Edits to a minibinder for a NERD domain-containing protein

The target is a NERD domain-containing protein from an unclassified Nodosilinea.

Target sequence, possibly a single domain: MAFILVANGVWRQANRADQGAKAEETIGHDLNSLQRSGWHIEYGRRFPLVGDVDIICRSPQGQVFAIDVKSHHGTVVHNRGQLRRQVGNSQYPFEKDFLGQVKRQAVQLKEADDYSYVTPVLVFSSAKVNVSGSQAGNVYVVARQDLRSLLLDRG

Starting binder: MSPEDREIAREMLRSAADFEREVGPLRPDNPADRRARAEWFIKRFAGRGISAERILRVLKYFFPGATDEDLDALLAAP

The two are predicted to dock like this:
Amino acid sequence: MAFILVANGVWRQANRADQGAKAEETIGHDLNSLQRSGWHIEYGRRFPLVGDVDIICRSPQGQVFAIDVKSHHGTVVHNRGQLRRQVGNSQYPFEKDFLGQVKRQAVQLKEADDYSYVTPVLVFSSAKVNVSGSQAGNVYVVARQDLRSLLLDRG
Amino acid sequence: MSPEDREIAREMLRSAADFEREVGPLRPDNPADRRARAEWFIKRFAGRGISAERILRVLKYFFPGATDEDLDALLAAP
């Protein structure tokens, strides 16, 4: 029992990390055409106070986005200021405050690079997103297939 | 967070790259690395009349969750 549970825990942890890397790679491929259109895109930029920012996009018009990629499955909803995962009729919390996390990343990028504003974005590579207006406060929350159109519309 | 504390936080954020160049990448969960970061910022602000206690209070803003109001204010600051 204990050996099987430890092995399952390690397997789930390794599988989640592998899914995260594949999710970022997939999003990167979706965004390649933007670079040809004058966008600047950085990946995996490290900051000592707030951790890594998965993707930074700068539009030709100077709009800046800090993008955090999540590989969670299911349906993402926004309820009472919190993102939750909906499965059937039940809602479950996420393991971390993703909204606060991406806001802190956007603030760090804004101050490090002296931007006037940085738009925080959460993109879910494997989930449906049912968040009104694709926003939770000032954070955009989108599914993978909607990221490029969001950037083009707001960029 | 007071406007003064917010300005200190902004300066910490601007100087964090200098920290990483001088000390190297640190692990957020390592107590020795947290201590080294705190000591570096305390030293950096020492000549400005800003107490170690105040630096430590502002640093805790980044490790425990910040409020939405504080984050929104930092995003909107010119």

All structures and binding outcomes here are predicted by computation, and none is measured.

What happens when L74H puts histidine into the binder's fourth helix?

Prediction: The variant ranks lower, so the starting design remains the baseline. Leu74 rests against the target's Val107, whereas with histidine the binder cannot be placed reliably. A polar ring is probably a poor partner for that hydrophobic side chain.

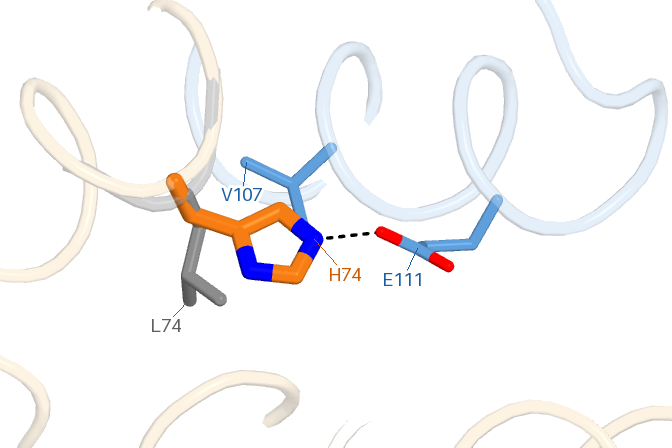
L74H beside target Val107 and Glu111, with the old side chain gray, the new one orange and target residues blue. The close-ups each come from a single predicted structure, whose polar contacts are dashed; the text counts only contacts that most of the models share.

How do R14F and A16M in the first helix fare together with A66M in a loop?

Prediction: They are expected to reduce affinity and are dropped. In the baseline, Arg14 forms a salt bridge with target Glu111, Ala16 meets target Pro48, and Ala66 grazes target Arg104. The variant's binding mode is uncertain. Removing the charge pair or crowding the proline could contribute, but neither edit is tested alone.

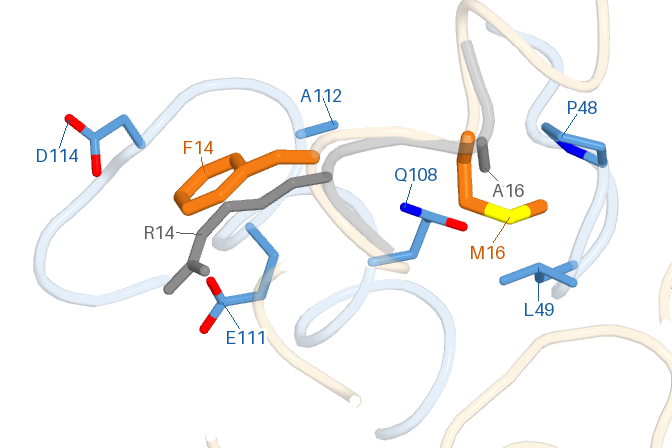
A16M and R14F laid onto the baseline pose, with target Pro48, Leu49, Gln108 and Glu111.

What does P64N do in the third helix?

Prediction: It is predicted to boost binding and joins the baseline. Neither residue holds a contact with the target. Elsewhere, binder Phe62 settles against target Arg104, while binder Arg37 loses its hydrogen bond to the backbone of target Pro48. Removing proline's backbone constraint may let the helix sit more favorably.

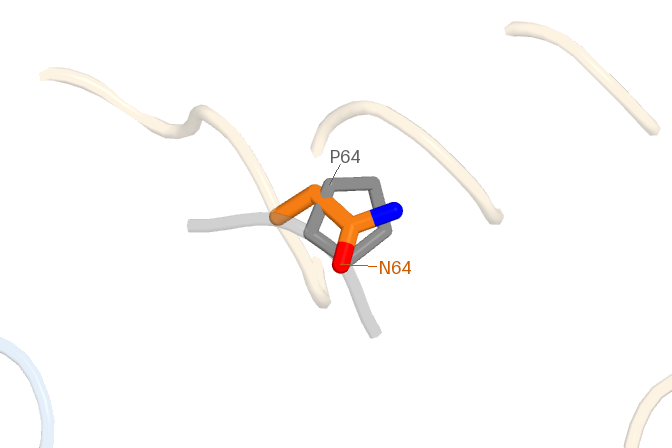
P64N, with no target residue close enough to draw.

How does L56E, also in the third helix, affect the design?

Prediction: This variant ranks higher and is carried forward. The edit exchanges a hydrophobic side chain for an acidic one, but neither engages the target consistently, so contacts do not explain the gain.

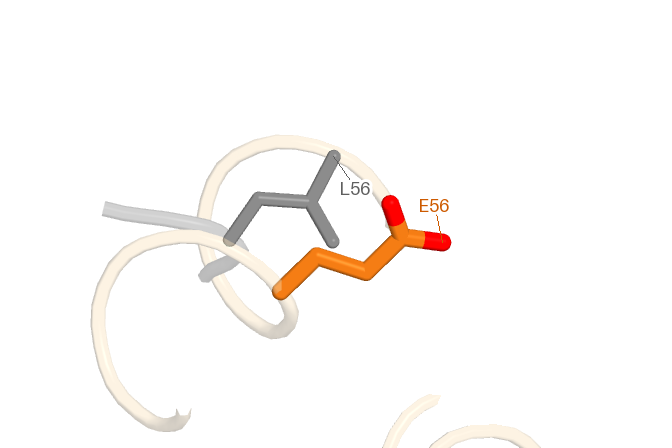
L56E, with no target residue within drawing distance.

What follows from combining R10Y, F62D and L71N, in the first, third and fourth helices?

Prediction: Expected affinity falls sharply, and the baseline stands. Arg10 ordinarily pairs with target Glu111, Phe62 lies against target Val50 and Arg104, and Leu71 leans on target Lys103 and Arg104. No dependable complex emerges for the variant. It gives up a salt bridge and two hydrophobic side chains at once, and any of these losses could matter.

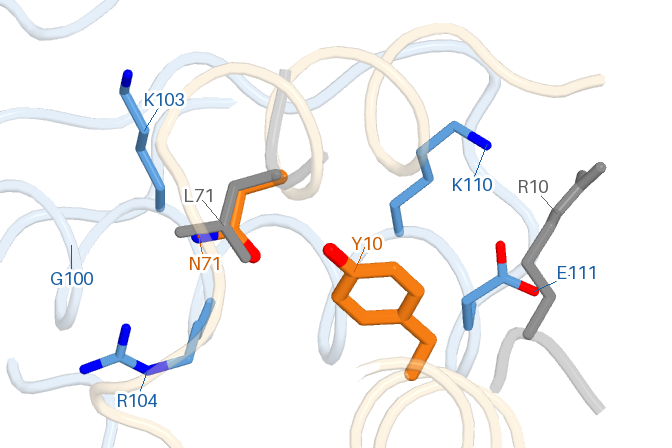
L71N and R10Y with target Gly100, Lys103, Arg104, Lys110 and Glu111.

What is the effect of L13S in the first helix?

Prediction: The edit is predicted to diminish binding, so leucine stays. Leu13 reaches the target's Leu49, Val107, Gln108 and Glu111, whereas serine only brushes Gln108 and Ala112. It seems too small and polar to fill the space between the target's loop and helix. A new salt bridge from binder Glu20 to target Arg46 does not compensate.

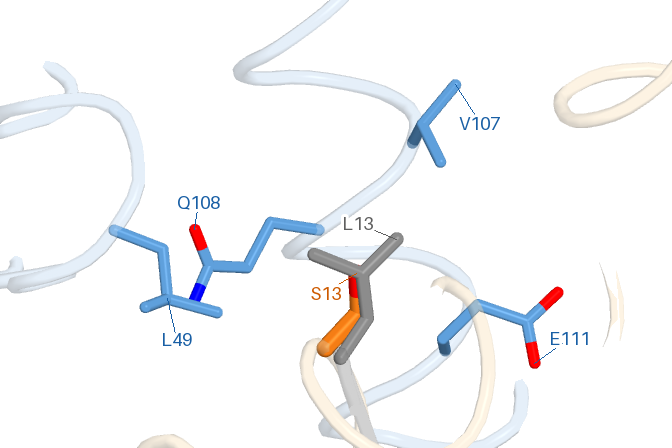
L13S among target Leu49, Val107, Gln108 and Glu111.

How does F63Q in the third helix compare with the baseline?

Prediction: It is expected to enhance affinity and is adopted. Phe63 makes nonpolar contact with target Leu49 and Val50, while Gln63 hydrogen-bonds to the Leu49 backbone. Binder Leu59 and Phe62 now meet that same leucine, and binder Arg37 regains its bond to target Pro48. The amide plausibly satisfies an exposed backbone group while its neighbors take over the hydrophobic contact.

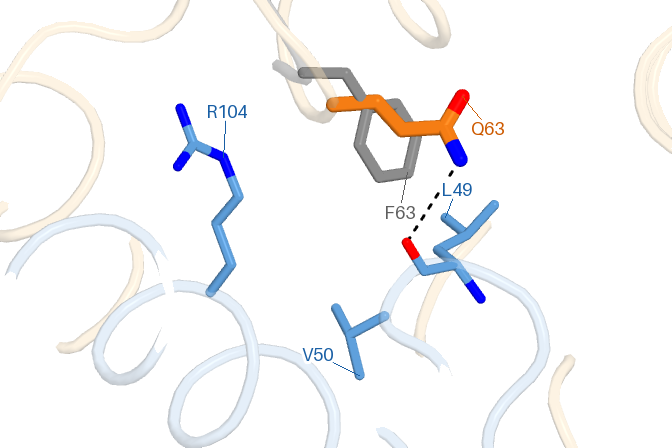
F63Q with target Leu49, Val50 and Arg104.

What comes of L75V in the fourth helix?

Prediction: The variant ranks far lower and is set aside. Leu75 nestles among the target's Ala106, Val107, Tyr117 and Pro120; with valine, the binder has no trustworthy placement. Valine is shorter and branches next to the backbone, so it may both fall short of this patch and suit the helix less well.

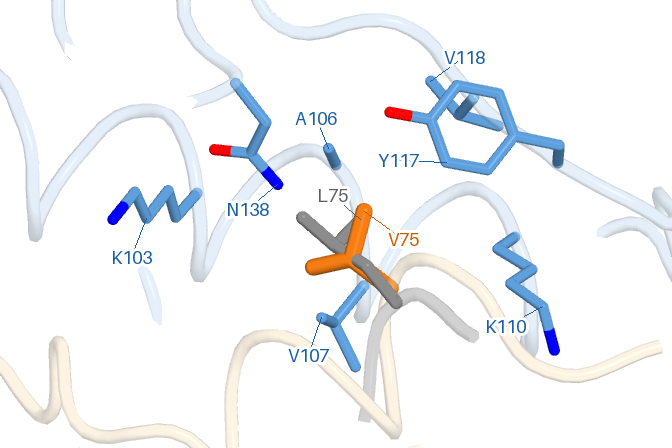
L75V with nearby target residues, including Ala106, Val107, Tyr117 and Val118.

Where do R10E and F19N in the first helix, plus L74M in the fourth, leave the design?

Prediction: Together they diminish predicted binding, and none is kept. Glu10 loses arginine's salt bridge to target Glu111, and Asn19 retains little of phenylalanine's contact with target Pro48. Met74 still meets target Val107 and adds a backbone hydrogen bond to target Lys110. The lost charge pair is one possible cause among several.

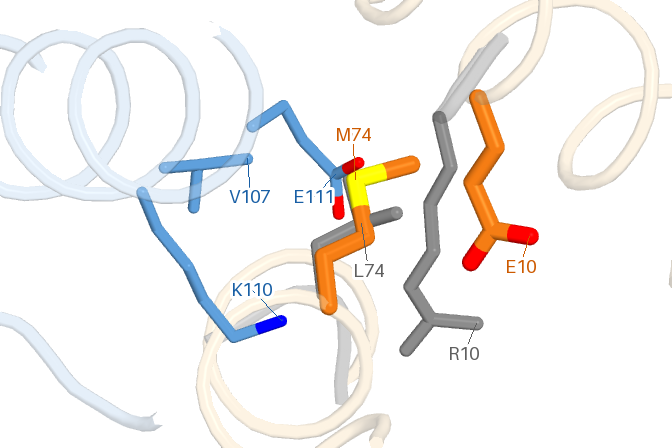
L74M and R10E with target Val107, Lys110 and Glu111.

What does F19Y do on its own in the first helix?

Prediction: The ranking is essentially unchanged, and Phe19 stays. Both rings lie against target Pro48, suggesting that the added hydroxyl matters little. Binder Ala77 gains a backbone hydrogen bond to target Lys110 without evident benefit.

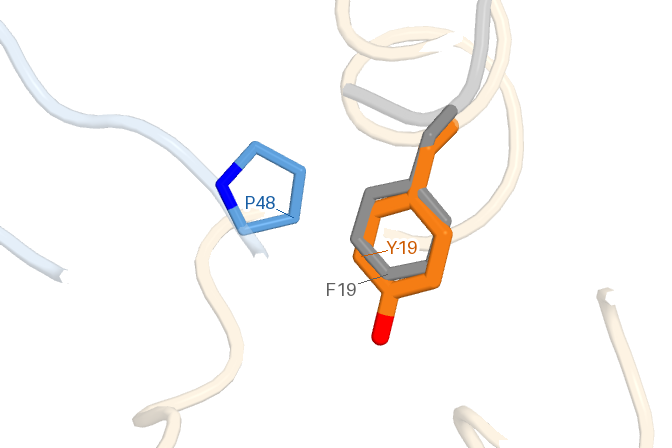
F19Y beside target Pro48.

How does the binder respond to M12W in the first helix with A76Q in the fourth?

Prediction: The pair is expected to reduce affinity greatly and is rejected. Met12 only skims target Leu49, as Ala76 does target Lys110, and the variant yields no reliable arrangement. Tryptophan's bulk might disturb the fit, but those light contacts cannot identify the cause.

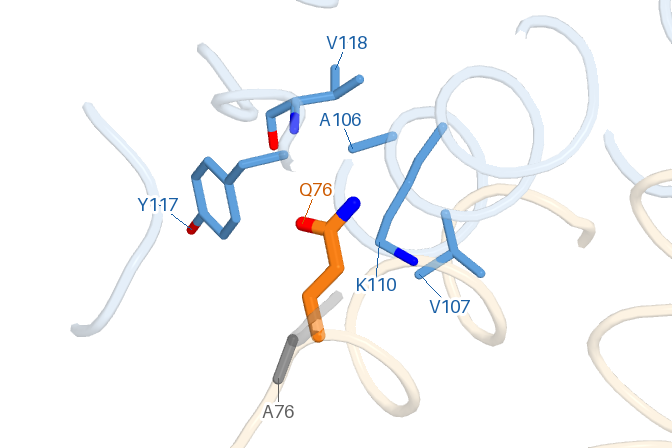
A76Q laid onto the baseline pose, near target residues including Lys110 and Tyr117.

What about R37F in the second helix with A76R in the fourth?

Prediction: This pair ranks higher and becomes part of the baseline. Phe37 gives up arginine's contacts with target Pro48 and Leu49, and Arg76 only grazes target Lys110, Ser116 and Tyr117. However, binder Glu20 and Leu26 now meet Pro48, and Leu26 forms a backbone-to-backbone hydrogen bond with Leu49. This rearranged hold on the target's loop may outweigh the contacts that binder Leu13, Phe19 and Phe62 lose there, though neither edit can be credited alone.

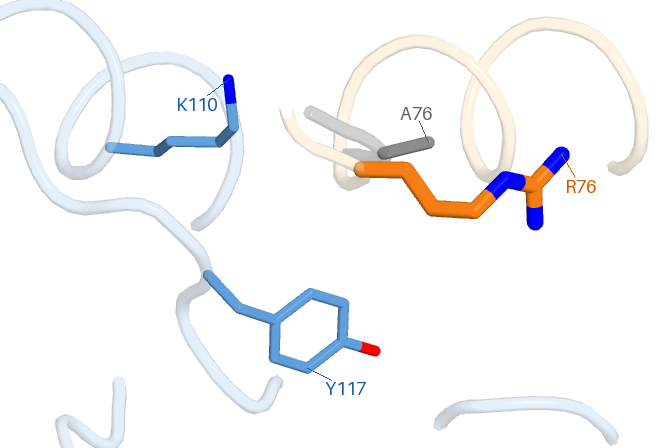
A76R with target Lys110 and Tyr117.

What results from P28R, in the loop after the first helix?

Prediction: Modelled binding diminishes steeply, so proline is retained. Pro28 sits against target Leu49, whereas Arg28 meets target Asp18 and Arg46 in a shifted pose. Binder Leu26 loses its hold on Leu49, including the backbone bond. Compact, rigid proline probably keeps the two loops aligned.

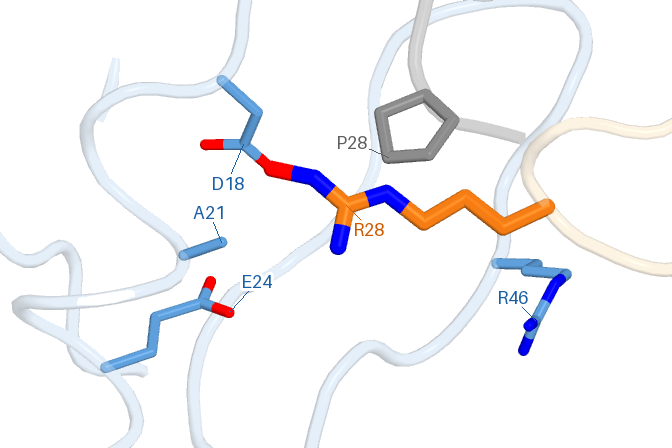
P28R, with the old binder laid onto the new pose beside target Asp18, Ala21, Glu24 and Arg46.

How does K60R in the third helix turn out?

Prediction: Expected affinity holds about level, and Lys60 remains. Both side chains are positive, and neither maintains a target contact. Added contacts from binder Leu71 to target Gly100 and from binder Ala77 to target Lys110 bring no clear advantage.

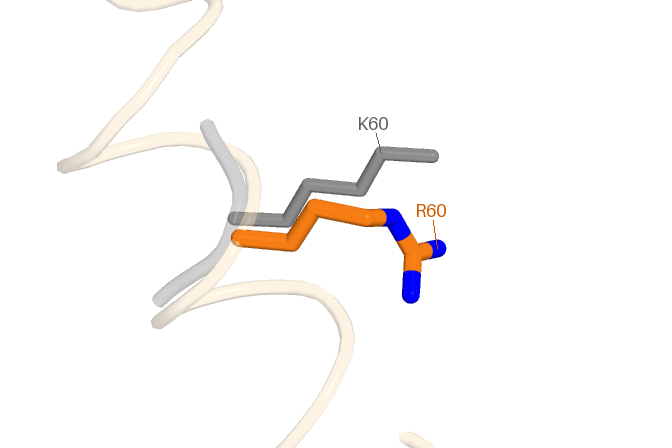
K60R, with no target residue near enough to show.

What happens with both L74V and R76W in the fourth helix?

Prediction: The variant ranks much lower and is discarded. Val74 keeps leucine's contact with target Val107, and Trp76 lies against target Tyr117 and Asn138, where arginine made only glancing contacts. Farther away, target Leu49 loses its backbone bond with binder Leu26 and its contact with binder Pro28. The pair may improve one edge of the interface at the other's expense.

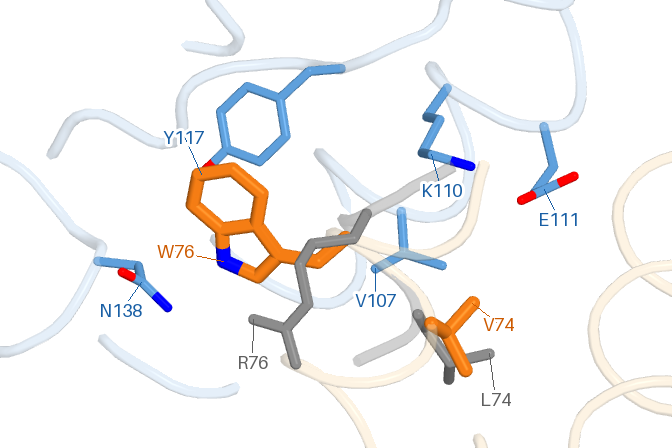
L74V and R76W with target Val107, Lys110, Glu111, Tyr117 and Asn138.

How does L75Q fare in the same helix?

Prediction: It ranks about even with the baseline, which keeps Leu75. Glutamine preserves contact with target Val107 and Tyr117, loses Ala106 and Pro120, and hydrogen-bonds to the backbone of target Val118. Set beside the valine result, this suggests that reach and shape matter more here than a wholly nonpolar side chain.

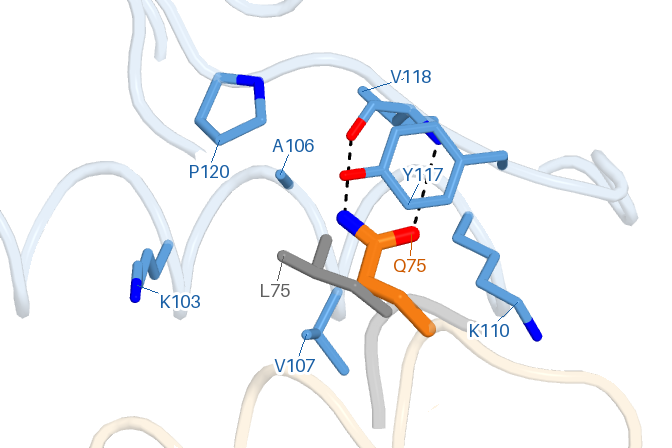
L75Q among target residues including Val107, Tyr117, Val118 and Pro120.

What is the joint effect of L26F in a loop, F41L in the second helix and R76H in the fourth?

Prediction: They are predicted to boost binding, and all three are kept. Phe26 stays against target Leu49, though without leucine's backbone bond or its contact with target Pro48. His76 rests on target Tyr117, which arginine only brushed, and binder position 41 has no lasting contact before or after. The new rings may fit their partners better, but the edits are not separated. The lost backbone bond is apparently dispensable here.

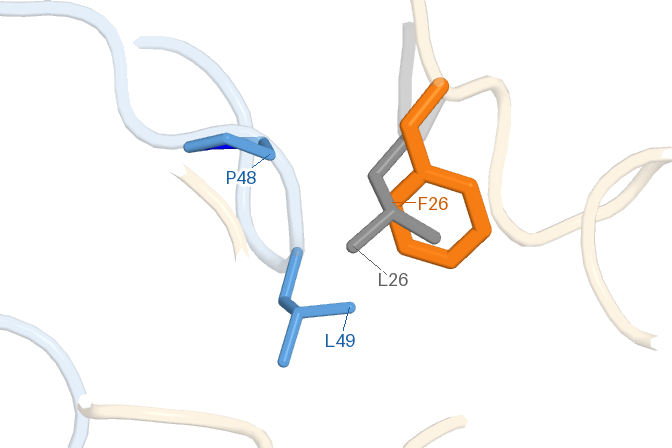
L26F with target Pro48 and Leu49.

What does V23R do in the first helix?

Prediction: It is expected to reduce affinity, so Val23 stays. Neither side chain steadily engages the target. Binder Phe26 and Pro28 gain contacts along the target's loop, but binder Glu20 loses its salt bridge to target Arg46 and its contact with Pro48, and binder Ala16 leaves target Leu49. The new positive charge might draw Glu20 away from its partner.

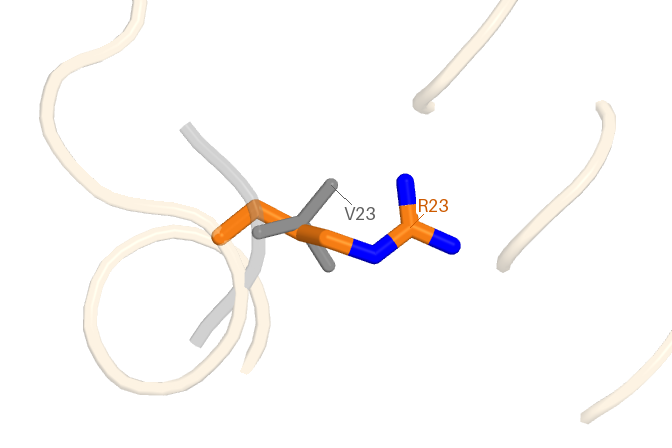
V23R, with the old binder laid onto the new pose and no target residue close enough to draw.

The best design overall carries L26F, R37F, F41L, L56E, F63Q, P64N and A76H. It ranks far higher than the start, and its interface is predicted with confidence.

Final sequence: MSPEDREIAREMLRSAADFEREVGPFRPDNPADRRAFAEWLIKRFAGRGISAERIERVLKYFQNGATDEDLDALLHAP

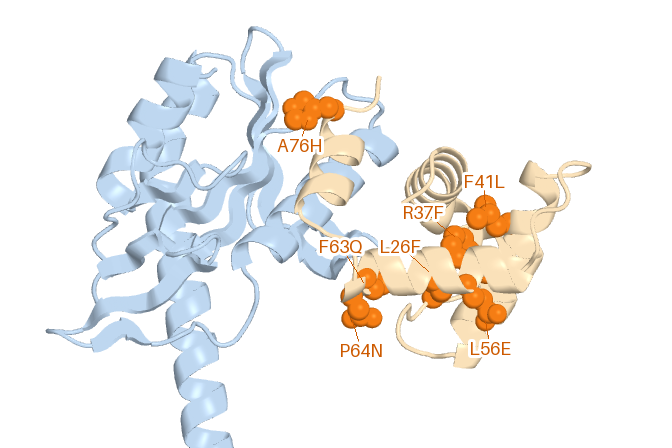
The final complex, with the target pale blue, the binder pale orange and side chains that differ from the start as orange spheres.

The predictions favor a binder that holds both the target's Pro48–Leu49 loop and its helix around Lys103 to Glu111. Binder Leu13 spans the two and appears to need hydrophobic bulk. At the loop, the favored binder residues are proline at 28 and a hydrogen-bonding glutamine at 63, supported by Ala16, Phe26 and Glu20, which pairs with target Arg46.

Along the target's helix, the models favor hydrophobic binder residues at 62, 71 and 74, and a side chain with the reach of leucine or glutamine at 75, while binder His76 meets target Tyr117. Complementary charges flank this patch: binder Arg10 and Arg14 pair with target Glu111, and binder Asp68 and Asp72, which no edit tests, with target Lys103.

Single edits predict a cost for serine at binder position 13, arginine at 23 or 28, histidine at 74 and valine at 75. Removing the arginines at 10 and 14, or making 62 and 71 polar, also looks unfavorable, although that evidence comes only from combined edits.